The starting design is a 64-residue helical minibinder against a secreted protein or lipoprotein from Streptomyces.

Starting design: MKKKSKKASKKAVKKAVKEIESVAEKSGGDEAKVRAAFIKIVKKANFSKEDNREVFENFQPYLF

Target: MSADEAQARKAVIAAYQSMADEQAKAYAKSSLAGSDITKYATGKALRDVKDAVFVNMQNGIVVKGEPKVIAAEDDVTLDTTSKPQRASLQVCFDTNTWKPVDKKTGKSVAPPNQVKRYTITANLQQQRSRWLVTDEKADKEKTC

The two are predicted to dock like this:
Amino acid sequence: MSADEAQARKAVIAAYQSMADEQAKAYAKSSLAGSDITKYATGKALRDVKDAVFVNMQNGIVVKGEPKVIAAEDDVTLDTTSKPQRASLQVCFDTNTWKPVDKKTGKSVAPPNQVKRYTITANLQQQRSRWLVTDEKADKEKTC
Amino acid sequence: MKKKSKKASKKAVKKAVKEIESVAEKSGGDEAKVRAAFIKIVKKANFSKEDNREVFENFQPYLF
């Protein structure tokens, strides 16, 4: 693996981690006010976050803590021939420390038998030297 | 606190729940699609906060 490929793979993982961090901040207050999420997400990925924040706000739900994102450079697939350049990333998404609660009561709203650690496949594009997540898909049957 | 919404009939709330459940079943429980269906109903039906919460509670387990 070339130094340039290794750097790109690290940048892809860092962009996904940054999106997850902004998502956790927004979910903690069920608001995107002051959020930097648009630096790290676009397209369907951004729309899905906006929808989730809106639904949680409407229903008095906040999510405490943050998820853990587990990924290695080998989990990145680069497509440097496309314009813009593209990548896919497979992460293990661990929600054991990311707990939805009713804002007023503090009571958990997680379903019984919730799958808490599962695979997400994310697609990214590079725009102006920055990687942005364009869409992602969770597969809760593919635990990790 | 008071909104320009009106209390819906039980029939309208049940219809909204069935529409969202159909989306959940057809999508295999895809959270993004369930959320989008809920948002569409909330914005179109102009339900009260209490009626929207009743709709939400019927599909909350699909979202987490």

The binder's second helix lies against a target helix, with Arg35, Phe38 and Ile39 gathered around target Val55. From the third helix, Phe56 and Arg53 reach target Asn59, while the terminal Phe64 rests on target Ile61, Pro100, Val109 and Pro111. Binder Asp30, Glu31 and Arg53 form salt bridges with target Lys137, Lys140 and Asp102, respectively.

All structures and outcomes here come from computer prediction, not laboratory measurement. Each design mutates the binder and is compared with the parent sequence, the best one so far.

## Design 1

Q: Lysine 43 to arginine, phenylalanine 64 to arginine. Lys43 grazes target Phe54, and Phe64 sits on the target's proline-rich patch. What happens?

A: Predicted binding is much weaker. Arg43 packs against target Phe54, but Arg64 moves away to target Gln23, Phe93 and Glu136. A charged side chain probably suits the nonpolar patch poorly, though neither mutation is tested alone.

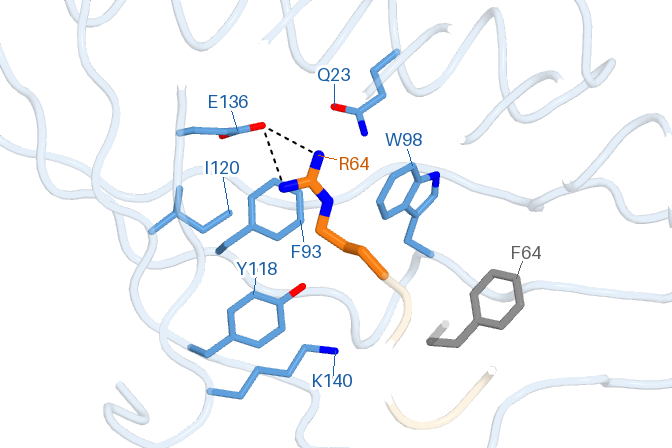
Phenylalanine 64 to arginine near target Gln23, Phe93 and Glu136, with the old side chain gray, the new one orange and target residues blue. Throughout, dashed lines are the polar contacts of just the one model drawn; the description keeps to bonds found in a majority of the models.

## Design 2

Q: What about lysine 43 to tyrosine and asparagine 52 to histidine? Lys43 skims target Phe54; Asn52 skims target Gln58 and Asn59.

A: The pair underperforms in silico. His52 packs against target Gln58 and hydrogen-bonds to Asn59, but Tyr43 finds no lasting partner. Binder Arg53 also loses its salt bridge, which may outweigh the gains.

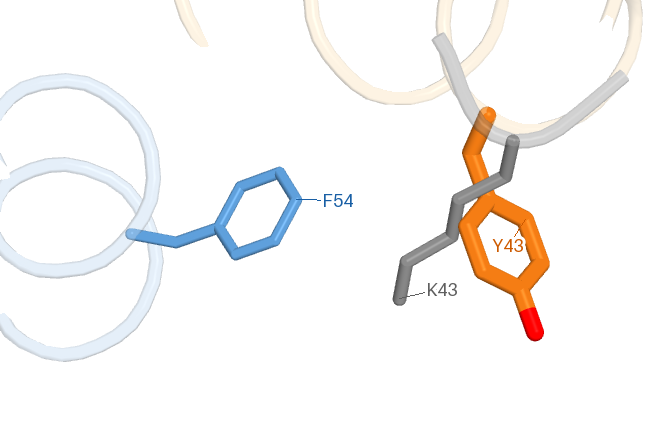
Lysine 43 to tyrosine, with target Phe54.

## Design 3

Q: Arginine 35 to asparagine, asparagine 52 to serine, phenylalanine 56 to tryptophan. Arg35 covers target Asp51, Ala52 and Val55; Asn52 is marginal; Phe56 meets target Val55, Asn59 and Ile61. How does this fare?

A: It is predicted to weaken binding greatly, and the binder cannot be placed reliably. Shortening one central side chain while enlarging another may spoil the fit around target Val55.

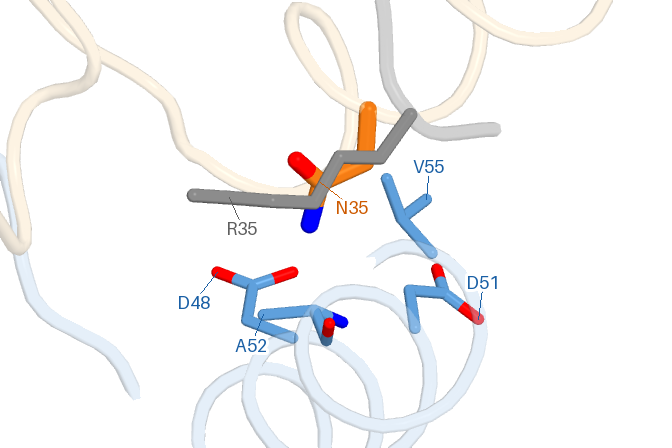
Arginine 35 to asparagine, with target Asp48, Asp51, Ala52 and Val55.

## Design 4

Q: Ala36 brushes target Asp51, and Ile39 packs against target Asp51, Phe54 and Val55. What follows from alanine 36 to methionine and isoleucine 39 to leucine?

A: The design underperforms badly in silico. Both residues keep the same partners, so the contacts offer no explanation. Leucine's different branching or methionine's bulk could be responsible.

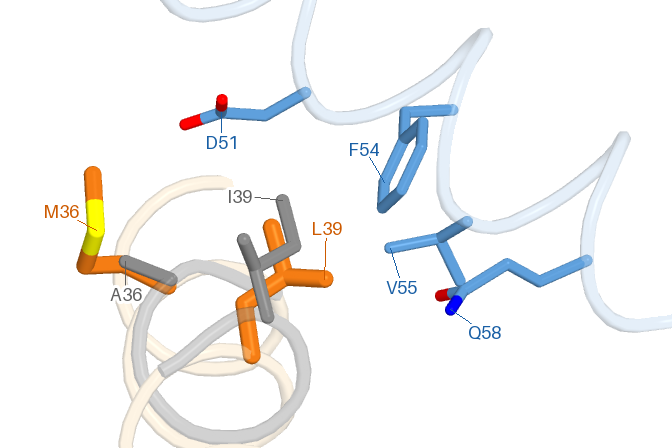
Isoleucine 39 to leucine and alanine 36 to methionine, with target Asp51, Phe54 and Val55.

## Design 5

Q: Phenylalanine 38 to tyrosine, proline 61 to leucine. Phe38 leans on target Val55, and Pro61 just reaches target Pro111. What is the effect?

A: Predicted binding is stronger, making this the parent sequence. Tyr38 keeps target Val55 and adds a hydrogen bond to Asn59, while Leu61 packs against target Pro111. The hydroxyl plausibly satisfies a polar neighbor, and removing proline may steady the helix; either could matter.

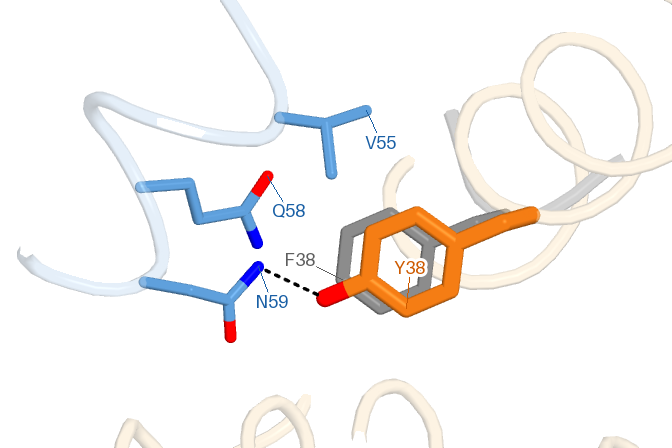
Phenylalanine 38 to tyrosine, with target Val55, Gln58 and Asn59.

## Design 6

Q: Alanine 36 to serine, leucine 61 to phenylalanine, leucine 63 to glutamate. Leu61 rests on target Pro111, while Ala36 and Leu63 graze target Asp51 and Val55, respectively. What results?

A: These mutations are expected to hurt considerably. Glu63 pairs with target Lys140, but Phe61 leaves target Pro111, and Phe64 loses target Ile61, Val109 and Gln114. The rearranged tail seems to cost more than the salt bridge returns.

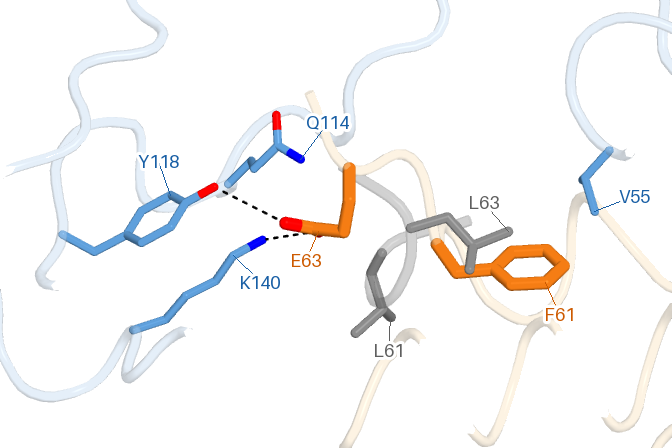
Leucine 63 to glutamate and leucine 61 to phenylalanine in superimposed models, with target Val55, Gln114 and Lys140.

## Design 7

Q: Gln60 now hydrogen-bonds to the backbone of target Val109, and Leu61 lies on target Pro111. What do glutamine 60 to asparagine and leucine 61 to glutamate do?

A: They outperform the parent sequence in silico and are carried forward. Asn60 keeps the hydrogen bond and Glu61 the packing, leaving the gain unexplained. Position 61 apparently need not be hydrophobic.

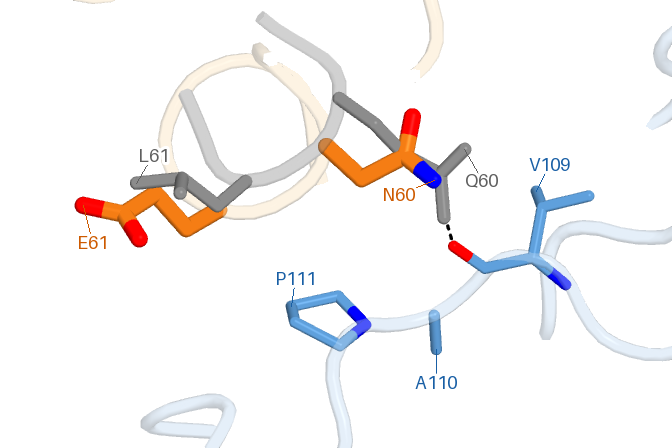
Glutamine 60 to asparagine and leucine 61 to glutamate, with target Val109, Ala110 and Pro111.

## Design 8

Q: Isoleucine 39 to tyrosine, phenylalanine 64 to valine. Ile39 spans target Asp51, Phe54 and Val55; Phe64 covers target Ile61, Pro100 and Val109. How do they compare?

A: Predicted binding is weaker. Tyr39 retains only target Phe54, and Val64 trades target Ile61 for Pro111. The Arg53 salt bridge and Asn60 hydrogen bond vanish, although Glu31 pairs with target Lys140. Either size change could unseat the binder.

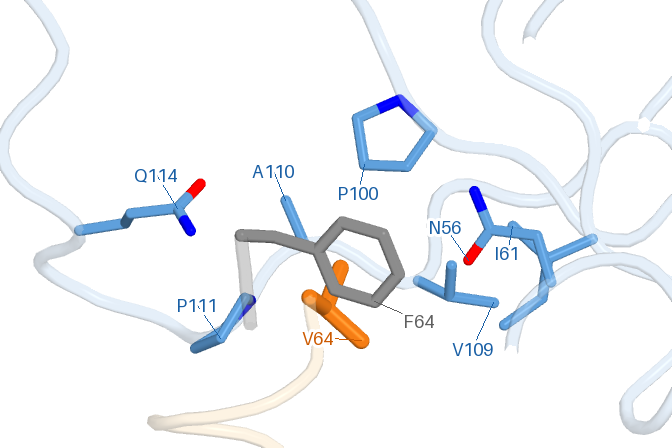
Phenylalanine 64 to valine, with target Ile61, Pro100, Val109 and Pro111.

## Design 9

Q: Tyr62 hardly meets target Lys140, while Phe64 occupies the nonpolar patch. What comes of tyrosine 62 to glutamate and phenylalanine 64 to histidine?

A: They are predicted to weaken binding sharply. Glu62 has no steady partner, and His64 only skims target Pro111, Gln114 and their neighbors. Histidine may be too polar to hold the tail in place.

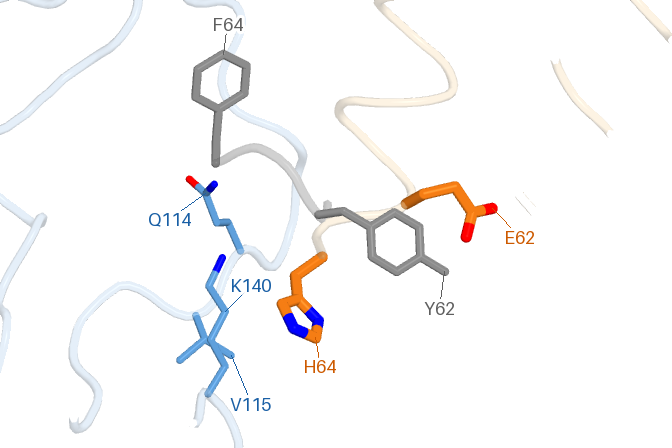
Phenylalanine 64 to histidine and tyrosine 62 to glutamate in superimposed models, with target Gln114, Val115 and Lys140.

## Design 10

Q: Isoleucine 39 to valine, arginine 53 to lysine, phenylalanine 56 to tyrosine. Ile39 and Phe56 both contact target Val55, and Arg53 holds target Asn59 and Asp102. What do these conservative mutations do?

A: Together they underperform in silico. Tyr56 keeps its partners, but Val39 loses target Val55, Lys53 barely reaches its own, and Asn60 loses its hydrogen bond. Shorter reach is a plausible cause.

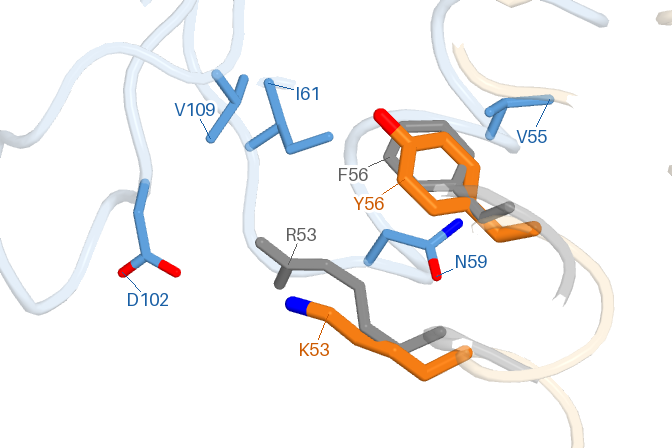
Phenylalanine 56 to tyrosine and arginine 53 to lysine, with target Val55, Asn59, Ile61 and Asp102.

## Design 11

Q: Asparagine 52 to serine, phenylalanine 64 to tyrosine. Asn52 brushes target Asn59, and Phe64 packs against target Ile61, Pro100 and Val109. What changes?

A: Predicted binding is about the same, so the parent sequence stays. Ser52 remains marginal. Tyr64 keeps the packing and hydrogen-bonds to target Asn56, a bond that may only repay the cost of taking its hydroxyl out of water.

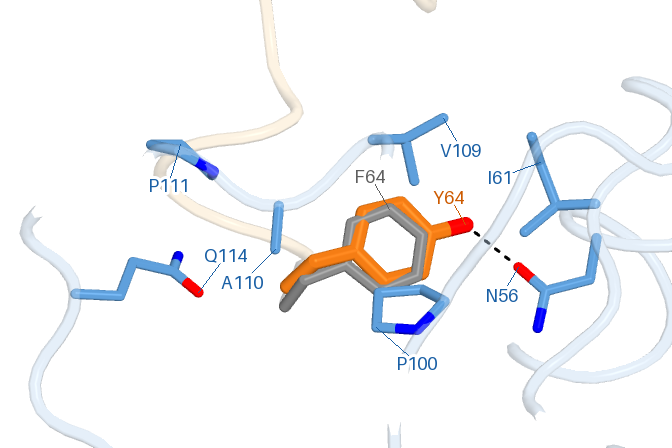
Phenylalanine 64 to tyrosine, with target Asn56, Ile61, Pro100 and Val109.

## Design 12

Q: Asp30 pairs with target Lys137, and Lys43 now packs against target Phe54. What about aspartate 30 to isoleucine and lysine 43 to glutamine?

A: This is expected to hurt. Both new residues barely reach those partners. Isoleucine cannot form the salt bridge, and glutamine offers less hydrocarbon to the ring, so both may contribute.

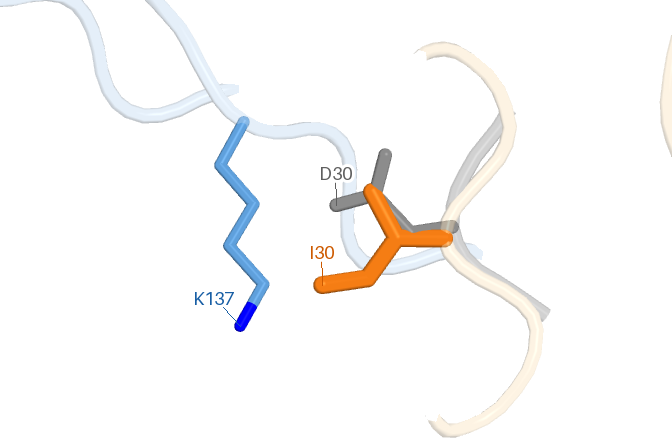
Aspartate 30 to isoleucine, with target Lys137.

## Design 13

Q: Ala36 grazes target Asp51, and Phe64 sits on the nonpolar patch. How do alanine 36 to serine and phenylalanine 64 to tyrosine fare?

A: They match the parent sequence in silico. Ser36 stays peripheral, and Tyr64 again bonds to target Asn56. This suggests that the other two mutations drive the loss in design 6.

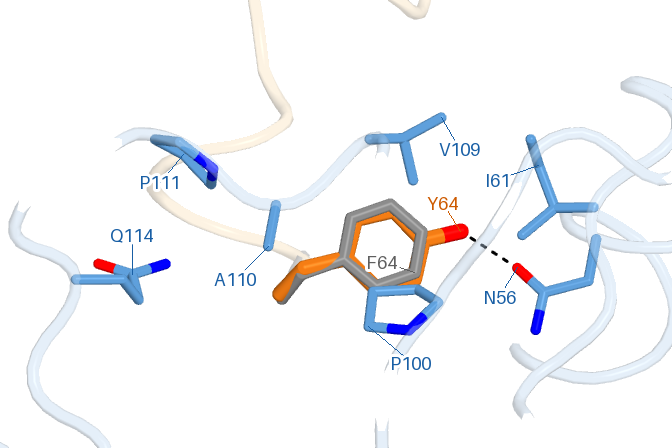
Phenylalanine 64 to tyrosine, with target Asn56, Pro100, Val109 and Gln114.

## Design 14

Q: Arginine 35 to tryptophan, alanine 36 to tyrosine, tyrosine 38 to serine. Arg35 and Tyr38 pack against target Val55, Tyr38 also bonds to target Asn59, and Ala36 skims target Asp51. What happens?

A: Predicted binding is far weaker, with no dependable placement of the binder. Adding two bulky rings and removing another probably destroys the match between the helices.

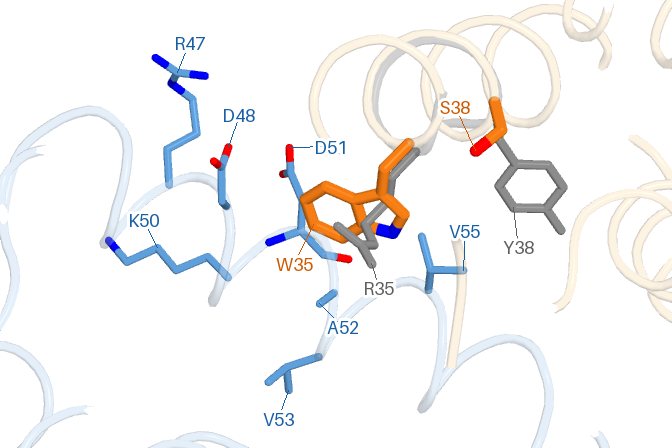
Arginine 35 to tryptophan and tyrosine 38 to serine, overlaid on the parent pose, with target Asp51, Ala52 and Val55.

## Design 15

Q: Lys43 lies against target Phe54, and Phe64 against target Ile61, Pro100 and Val109. What follows from lysine 43 to alanine and phenylalanine 64 to leucine?

A: Little change in binding is predicted. Ala43 loses contact, while Leu64 keeps the patch and adds target Pro111. Position 64 seems not to need a ring, and Lys43 either contributes little or has its loss offset.

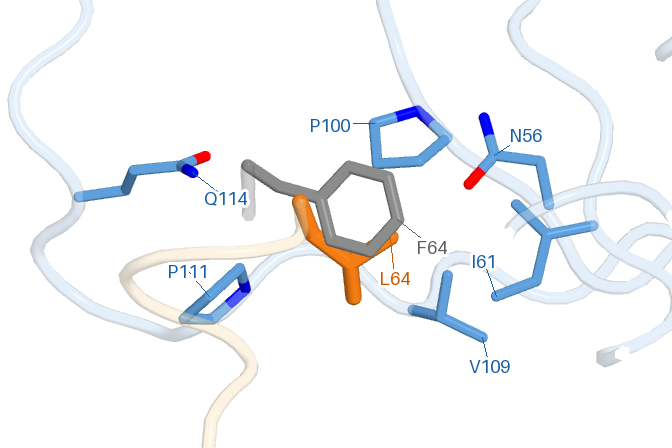
Phenylalanine 64 to leucine, with target Ile61, Pro100, Val109 and Pro111.

## Design 16

Q: Lysine 43 to leucine, asparagine 52 to serine, asparagine 60 to valine. Lys43 contacts target Phe54, Asn52 grazes target Asn59, and Asn60 bonds to the backbone of target Val109. What is the result?

A: The trio is predicted to strengthen binding and becomes the parent sequence. Leu43 packs against target Phe54, Val55 and Gln58, and Val60 against target Pro111, though Phe64 loses target Ile61. With Ser52 still marginal, the added nonpolar packing is the likely source.

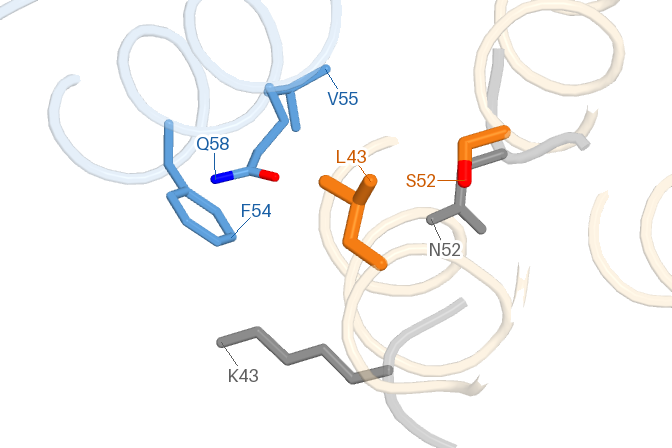
Lysine 43 to leucine and asparagine 52 to serine, with target Phe54, Val55 and Gln58.

## Design 17

Q: Ser27 has no lasting target contact, while Arg53 holds target Asn59 and Asp102. What do serine 27 to threonine and arginine 53 to lysine do?

A: Predicted binding is essentially unchanged. Thr27 stays off the interface. Lys53 keeps the backbone hydrogen bond and the salt bridge, so either positive residue apparently can serve.

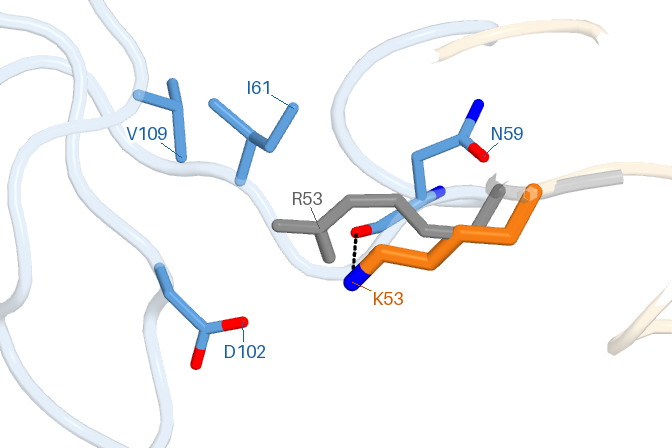
Arginine 53 to lysine, with target Asn59 and Asp102.

## Design 18

Q: Isoleucine 39 to valine, arginine 53 to lysine. Ile39 spans target Asp51, Phe54 and Val55, and Arg53 links target Asn59 and Asp102. How does this pairing fare?

A: It underperforms in silico. Val39 and Leu43 both lose target Val55, Leu43 also loses Gln58, and Lys53 keeps only its salt bridge. Since design 17 tolerates Lys53, the shorter valine is the likelier cause.

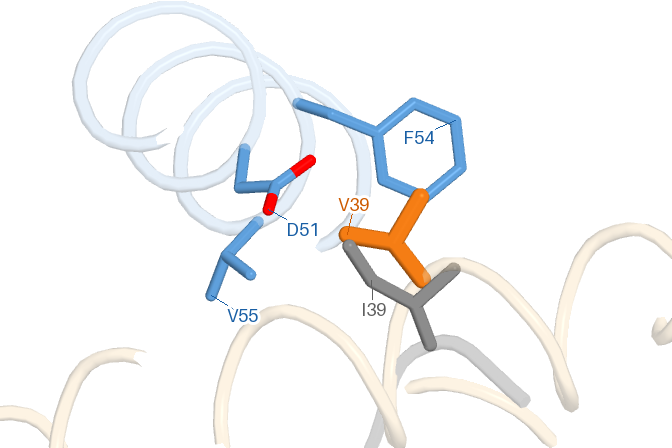
Isoleucine 39 to valine, with target Asp51, Phe54 and Val55.

## Design 19

Q: Ala36 now has no steady target contact, and Phe64 rests on target Pro100 and Val109. What do alanine 36 to serine and phenylalanine 64 to tyrosine do here?

A: They are expected to make little difference. Tyr64 gains the hydrogen bond to target Asn56 but loses a backbone bond to target Lys140. Once more, the hydroxyl seems to bring no net benefit.

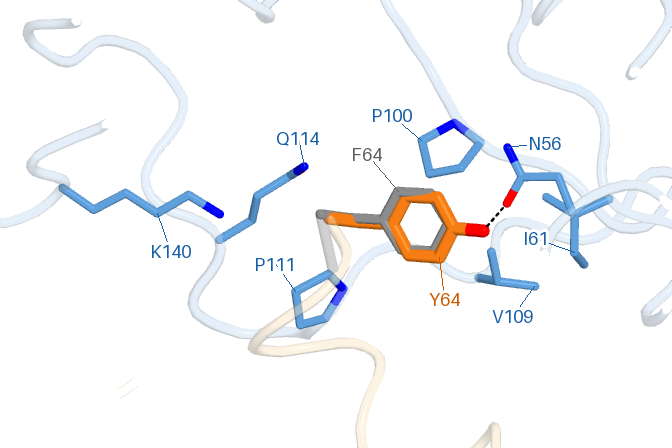
Phenylalanine 64 to tyrosine, with target Asn56, Pro100, Val109 and Lys140.

## What the target wants

Design 16 is the best overall, with a confidently modelled interface and much stronger predicted binding than the start. It carries Tyr38, Leu43, Ser52, Val60 and Glu61.

Final design: MKKKSKKASKKAVKKAVKEIESVAEKSGGDEAKVRAAYIKIVLKANFSKEDSREVFENFVEYLF

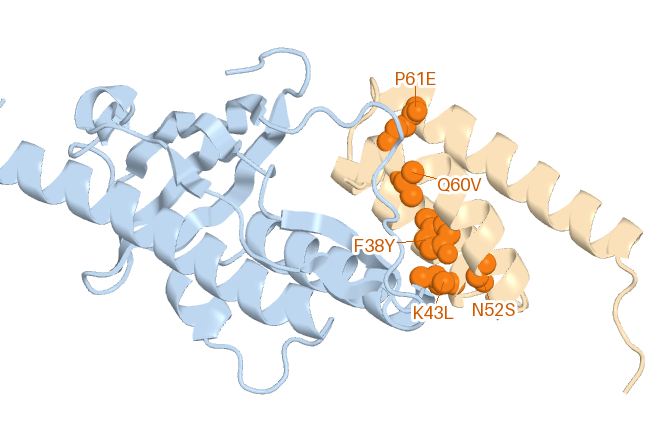
The final complex, with the target pale blue, the binder pale orange and side chains that differ from the start as orange spheres.

The predictions favor close packing around target Phe54 and Val55, supplied by binder Arg35, Tyr38, Ile39, Leu43 and Phe56, with Tyr38 also bonding to target Asn59. Around the target's Pro100, Val109 and Pro111, they favor binder Val60, Glu61 and a sizeable, mostly nonpolar residue at 64: phenylalanine, tyrosine or leucine. At the rim, they favor keeping binder Asp30 opposite target Lys137 and a positive residue at 53 opposite target Asp102.

Because the mutations come in groups, individual blame remains an inference. Still, the predictions argue against replacing binder Ile39, even with leucine or valine, against large size changes at 35, 38 and 56, against arginine or histidine at 64, and against gaining a salt bridge at the expense of the tail's packing.